# Mutating a nanobody against thioredoxin domain-containing protein 17

Our target is thioredoxin domain-containing protein 17: MARYEEVSVSGFEEFHRAVEQHNGKTIFAYFTGSKDAGGKSWCPDCVQAEPVVREGLKHISEGCVFIYCQVGEKPYWKDPNNDFRKNLKVTAVPTLLKYGTPQKLVESECLQANLVEMLFSED

Our starting nanobody, numbered sequentially along the chain, is: EVQLVESGGGVVQPGGSLRLSCVASRISIRDAVMAWYRQTPGNQRDWLATIFIGRKDLYADSVKGRFTVSRDNAKNTVYLQMNSLRPEDTALYYCRDFLLGYWGQGTLVTVSS

Structure prediction before any mutation:
Amino acid sequence: MARYEEVSVSGFEEFHRAVEQHNGKTIFAYFTGSKDAGGKSWCPDCVQAEPVVREGLKHISEGCVFIYCQVGEKPYWKDPNNDFRKNLKVTAVPTLLKYGTPQKLVESECLQANLVEMLFSED
Amino acid sequence: EVQLVESGGGVVQPGGSLRLSCVASRISIRDAVMAWYRQTPGNQRDWLATIFIGRKDLYADSVKGRFTVSRDNAKNTVYLQMNSLRPEDTALYYCRDFLLGYWGQGTLVTVSS
Repeated sequence: MARYEEVSVSGFEEFHRAVEQHNGKTIFAYFTGSKDAGGKSWCPDCVQAEPVVREGLKHISEGCVFIYCQVGEKPYWKDPNNDFRKNLKVTAVPTLLKYGTPQKLVESECLQANLVEMLFSED
Repeated sequence: EVQLVESGGGVVQPGGSLRLSCVASRISIRDAVMAWYRQTPGNQRDWLATIFIGRKDLYADSVKGRFTVSRDNAKNTVYLQMNSLRPEDTALYYCRDFLLGYWGQGTLVTVSS
């Protein structure tokens, strides 16, 4: 089992700081609709994809970082000017990406276990 | 290919000020998220500040209040204004394009009497 570091963040500023704190490492990020106080996500597709992404983490390389990022409440996410859309070009949830590369899976692609495995395994 | 060229480094006394420039080519900094880093020998590059699109810029705690980032879209240039410089600010300073990950070659800042 590869040893990787998982970081949970909420909102764009925490995400950016987490990326910079792990500068120089290979970083994967999962962007998901935020959960309310009862732990319920406003994003059903994100909830459905999460176990597939979690299973795929078994293929991650040693020393990588996985950032679990709640993007904020639904009204914020629907704002076309939100920080994720403008500064990261992340325009859909769920999104799983290899940070600093064009490699990403969006929406239903995050449900495809072979694609998730390939993203975590590909150098 | 994208090129980033830092300049403006030099020797300053403690308490002094210096303004670094990062000139970009083959990208428009108007549409780019740009960041500043520094590196001392034998250490990893430390993040200092990021200039975003349409939101408040962010600073590392170590430089907040002393360093300011800005951009000049007409010159395709980002700046790092460094005030109240300290000997521990001595480092090689880099700018970086956030999304594409390109680095400049760096400009040396030395703070000493």

Every structure and outcome you will meet here is a computed prediction, and none is a laboratory measurement.

## V33W

Let's begin with V33W in the binder's CDR1, a mutant predicted to bind much less strongly than the starting design. V33 rests against the target's N87, on a helix. With tryptophan there, no reliable binding arrangement emerges, perhaps because the double ring needs more room than valine leaves.

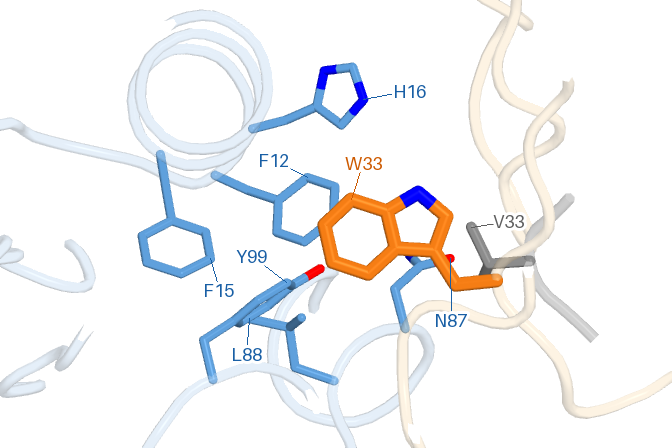
V33W near target F12, H16, N87 and L88, with the old side chain gray, the new one orange and target residues blue. Here and below, any dashes link polar atoms that lie close in one sampled model; the text counts only contacts that most of the models share.

## I53P

Once we make I53P in CDR2, the predicted interaction is about the same. I53 makes a backbone hydrogen bond to target N87, whereas proline only grazes that residue, and binder R55 also stops leaning on target D83. These losses seem affordable, but nothing is gained, so we keep isoleucine.

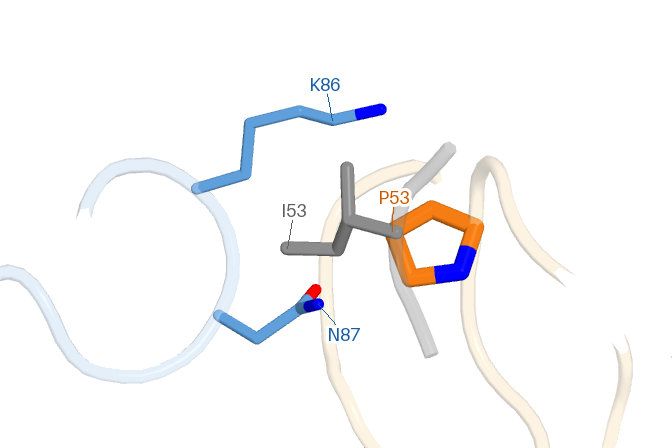
I53P beside target K86 and N87.

## F52D

With F52D, also in CDR2, predicted affinity falls sharply. The phenylalanine lies against target F12, H16 and N87, linking two helical stretches. The aspartate mutant has no dependable placement. Presumably a small, charged group is a poor substitute for a broad, nonpolar ring here.

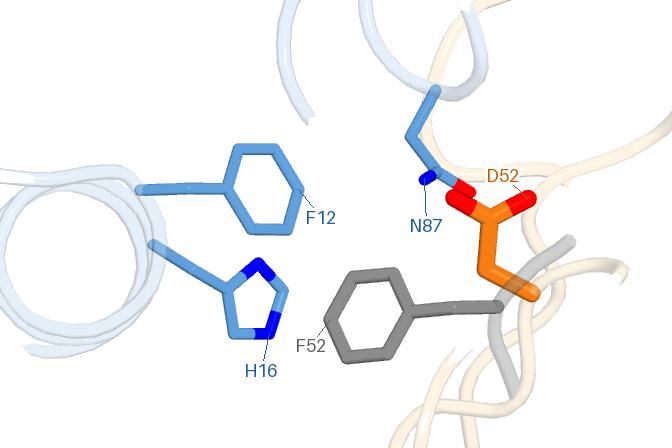
F52D laid onto the earlier design's pose, with target F12, H16 and N87.

## T50I, F52Y and F98Y

Now take T50I and F52Y in CDR2 together with F98Y in CDR3. This mutant performs far worse in the prediction than the best design so far. All three original residues touch target H16, T50 through a hydrogen bond, and F98 also reaches target L88 and Y99. We remove one hydroxyl, add two, and get no trustworthy complex, so we cannot single out a cause.

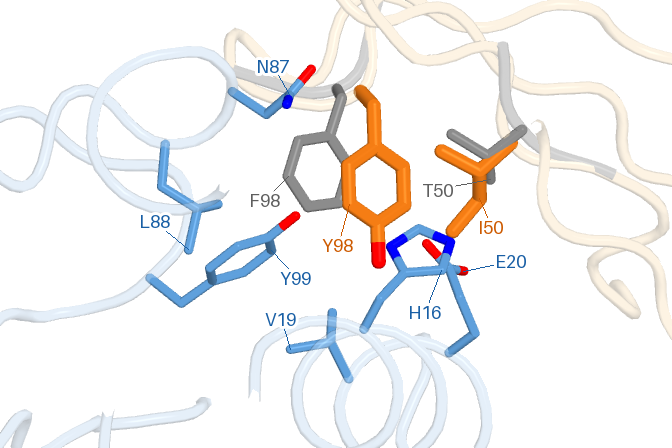
F98Y and T50I laid onto the earlier design's pose, near target H16, E20, L88 and Y99.

## R55K

Seemingly, R55K in CDR2 has a much lower predicted affinity. The arginine touches target F12 and forms salt bridges with target E13 and D83. Lysine keeps the positive charge, yet the mutant finds no convincing position on the target. Charge alone evidently does not make the two interchangeable.

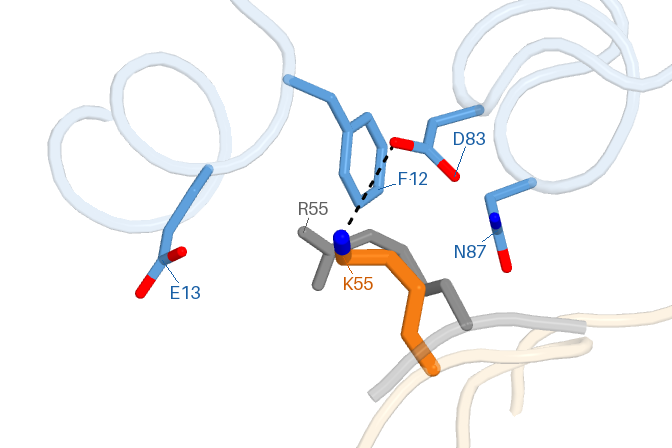
R55K with target F12, E13, D83 and N87.

## V33Y, F52S and L58N

Honestly, combining V33Y in CDR1 with F52S and L58N in CDR2 looks like a large step backward in predicted binding. We already know V33 and F52, and L58 lies against target E13 and H16. Three nonpolar side chains gain or become polar groups at once, and the complex cannot be modelled with confidence. This mutant cannot tell us which mutation matters most.

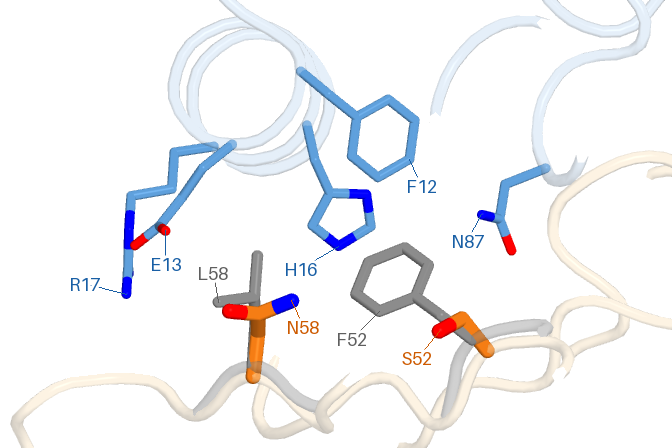
L58N and F52S laid onto the earlier design's pose, near target F12, E13, H16 and N87.

## T50A

Next we assess T50A, which is predicted to bind far less strongly than the best design so far. Threonine both touches target H16 and hydrogen-bonds to it. Alanine is smaller and has no hydroxyl, and no reliable arrangement results. Either the lost bulk or the lost bond could be responsible.

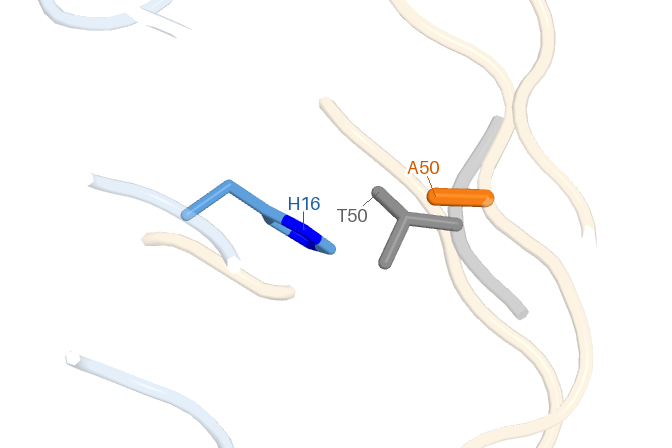
T50A beside target H16.

## T50V

Once T50V is made, the modelled interaction is badly undermined, again without a dependable placement. Valine has nearly threonine's shape, with a methyl in place of the hydroxyl. Taken with alanine, this suggests that the hydrogen bond to target H16 is what counts.

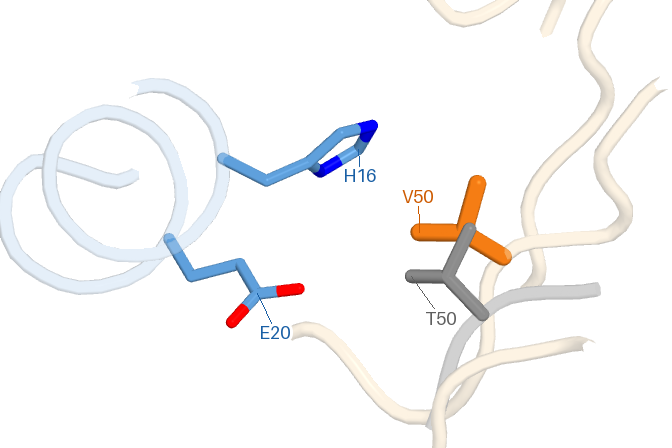
T50V with target H16 and E20.

## V33Y

When we modify the binder through V33Y alone, its predicted affinity falls steeply. Where valine sits against target N87, tyrosine gives no trustworthy complex. Both aromatic replacements point toward limited space, and this mutation could by itself account for the earlier triple mutant containing it. Our best design so far is still the starting one.

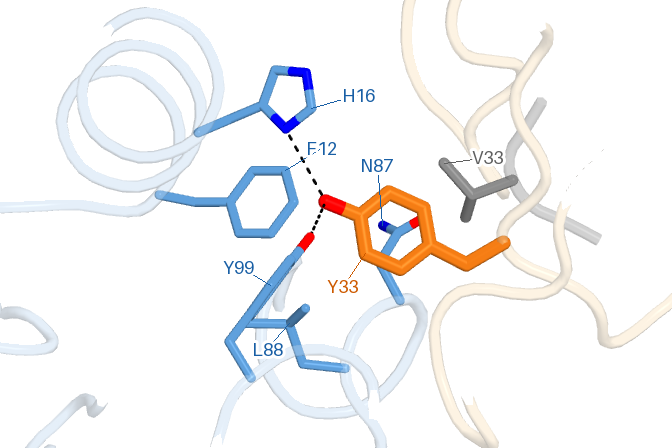
V33Y near target F12, H16, N87, L88 and Y99.

## R55G

Against the target, R55G is predicted to perform better than the best design so far. Glycine gives up both of arginine's salt bridges and makes no lasting contact itself, and binder R45 loses its backbone hydrogen bond to target N23.

But look at the neighbors. Binder K56 now forms a salt bridge with target D83, while binder I53 reaches target K86 and binder L58 reaches target R17. Glycine's backbone freedom may let CDR2 settle differently, which lysine would not offer, although the contacts do not explain why lysine fares so much worse than arginine. We carry R55G forward.

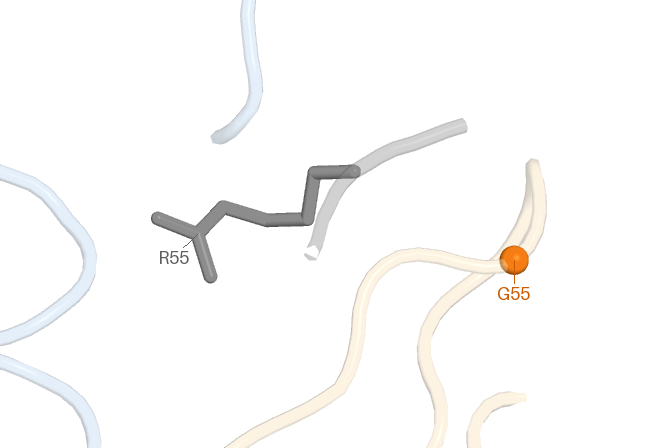
R55G with the old binder laid onto the new pose, and no target residue close enough to draw.

## F98W

Seemingly, adding F98W in CDR3 gives a far higher predicted affinity than the best design so far. In that design, F98 touches target H16, V19, E20 and Y99. Tryptophan lies against target F12, H16, L88 and Y99, and hydrogen-bonds to E20 and Y99. Binder L99 also picks up contact with target L88.

The larger ring probably fills this largely hydrophobic site better, and it brings an NH donor that phenylalanine lacks. We keep F98W alongside R55G.

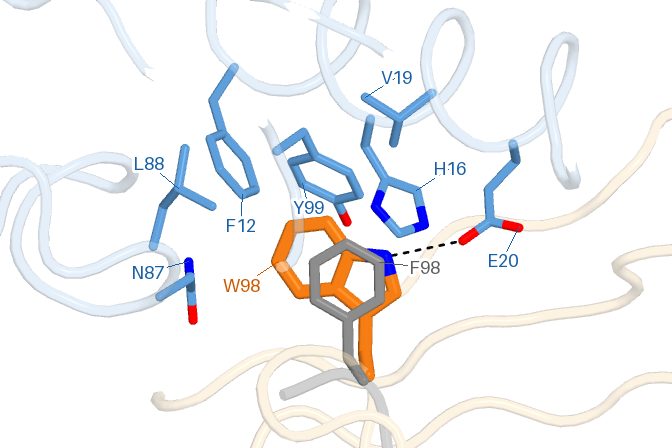
F98W among target F12, H16, V19, E20, L88 and Y99.

## G54K, K56P and L58R

Honestly, G54K, K56P and L58R together in CDR2 look like an improvement in predicted binding. G54 only brushes target K86. The new lysine lies along target N81 and K86, forms a salt bridge with D83 and makes a backbone hydrogen bond to N87. Proline at 56 has no steady contact, so the D83 bridge passes from one position to another. R58 trades leucine's contacts with target E13 and R17 for a salt bridge to E13, while still touching H16.

Elsewhere, binder D31 gains a backbone hydrogen bond to target K89, binder Y37 reaches target N23, and binder W98 reaches target F15. Binder Y59 loses its backbone bond to target R17. Positive charges plausibly suit these acidic partners, but the credit belongs to the set, and we carry all three forward.

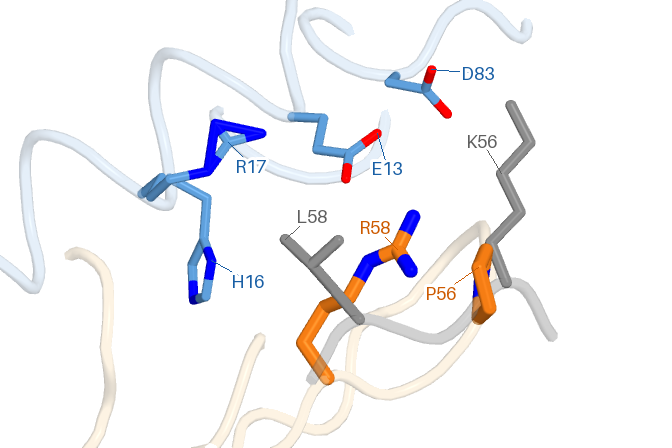
L58R and K56P with target E13, H16, R17 and D83.

## K54S

We assess K54S on this new background, and it is predicted to bind about as strongly as the best design so far. Serine replaces the salt bridge to target D83 with a hydrogen bond. It drops target N81 but keeps the K86 contact and the backbone bond to N87. A polar partner for D83 therefore seems sufficient, even without a charge. We stay with lysine.

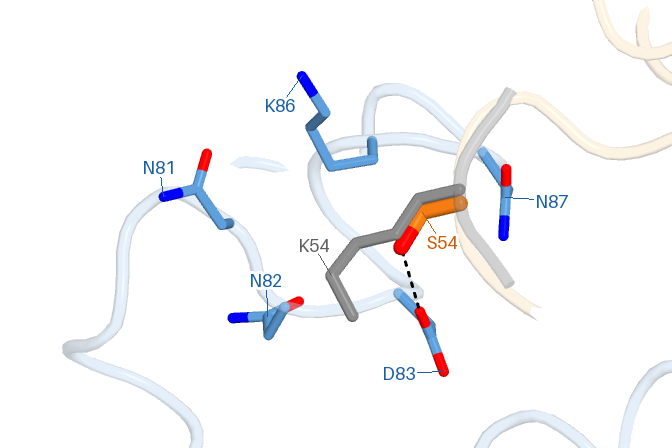
K54S near target N81, D83, K86 and N87.

## L99F

Once L99F is made in CDR3, the predicted interaction is severely weakened. Binder L99 touches target L88 and forms a backbone-to-backbone hydrogen bond with target G100. Phenylalanine keeps both and adds target L97 and Y99, while binder I53 gains contact with target N87.

However, binder W98 loses target F12. The extra bulk may disturb the tryptophan next door, though the contacts hardly explain so large a drop. We keep leucine.

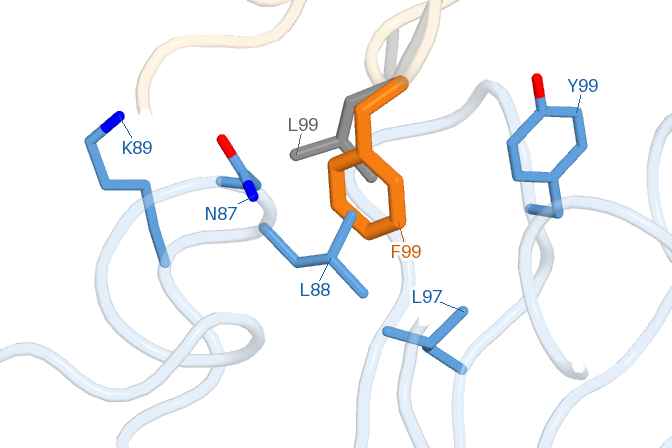
L99F near target L88, K89, L97 and Y99.

## W98I

Through W98I, the binder's predicted affinity falls. Tryptophan here touches target F12, F15, H16, V19, L88 and Y99, with hydrogen bonds to E20 and Y99. Isoleucine retains only a contact with Y99.

The rest of the binder seems to shift. Its framework Y37 lets go of target E20 and N23, and its W47 gains a backbone bond to N23. Binder R58 pairs with target E20 but also approaches the like-charged R17. Hydrophobicity alone is apparently not enough, and tryptophan stays.

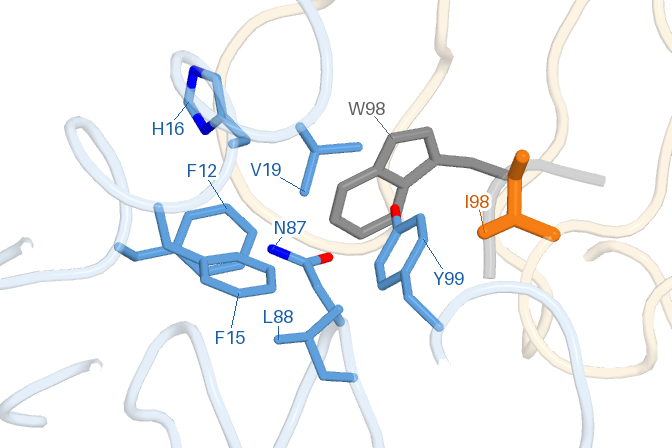
W98I among target F12, F15, H16, V19, L88 and Y99.

## L99I

Against the target, L99I performs worse in the prediction than the best design so far. Isoleucine still touches target L88, but the backbone bond to target G100 disappears. Binder L100 also loses target P102, while binder R58 adds contact with target E13. Branching so near the backbone may hold the loop away from the target, and we retain leucine.

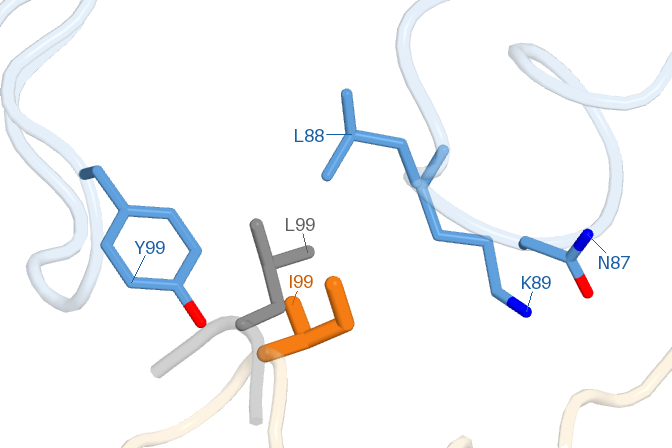
L99I near target N87, L88, K89 and Y99.

## What this target wants

The best design overall carries G54K, R55G, K56P, L58R and F98W. It is predicted to bind far better than the start, with a confidently modelled interface.

Its sequence is: EVQLVESGGGVVQPGGSLRLSCVASRISIRDAVMAWYRQTPGNQRDWLATIFIKGPDRYADSVKGRFTVSRDNAKNTVYLQMNSLRPEDTALYYCRDWLLGYWGQGTLVTVSS

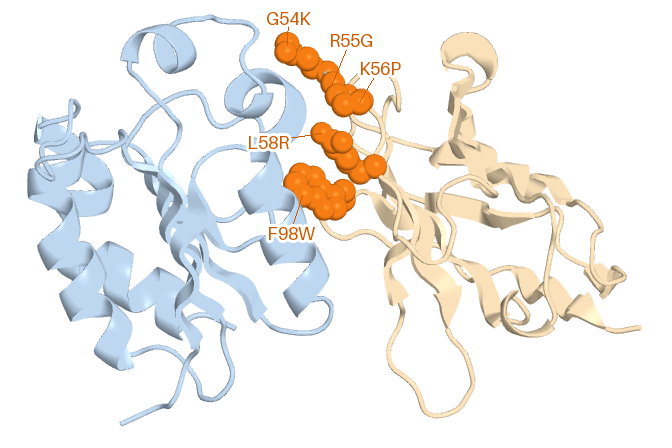
The whole final complex, with the target pale blue, the binder pale orange and side chains that differ from the start as orange spheres.

So what do the predictions favor? Above all, they favor tryptophan at binder position 98, covering the site around target F12, F15, H16, V19, L88 and Y99 while hydrogen-bonding to E20 and Y99. Beside it they prefer leucine at 99, against target L88 and with its backbone bonded to target G100.

Around target H16 and N87, they favor a hydroxyl at binder 50, phenylalanine at 52 and a compact valine at 33. Framework Y37 and W47 support the interface at target E20, although neither is tested by mutation. In CDR2, the predictions like glycine at 55, with lysine or serine at 54 facing target D83. Proline at 56 and arginine at 58, facing target E13, are supported only as part of a combination.

They disfavor large aromatics at 33, losing the hydroxyl at 50, aspartate at 52, lysine at 55, a smaller side chain at 98, and phenylalanine or isoleucine at 99. Even a swap that looks conservative can be costly, so watch what happens to the neighbors as closely as the residue you change.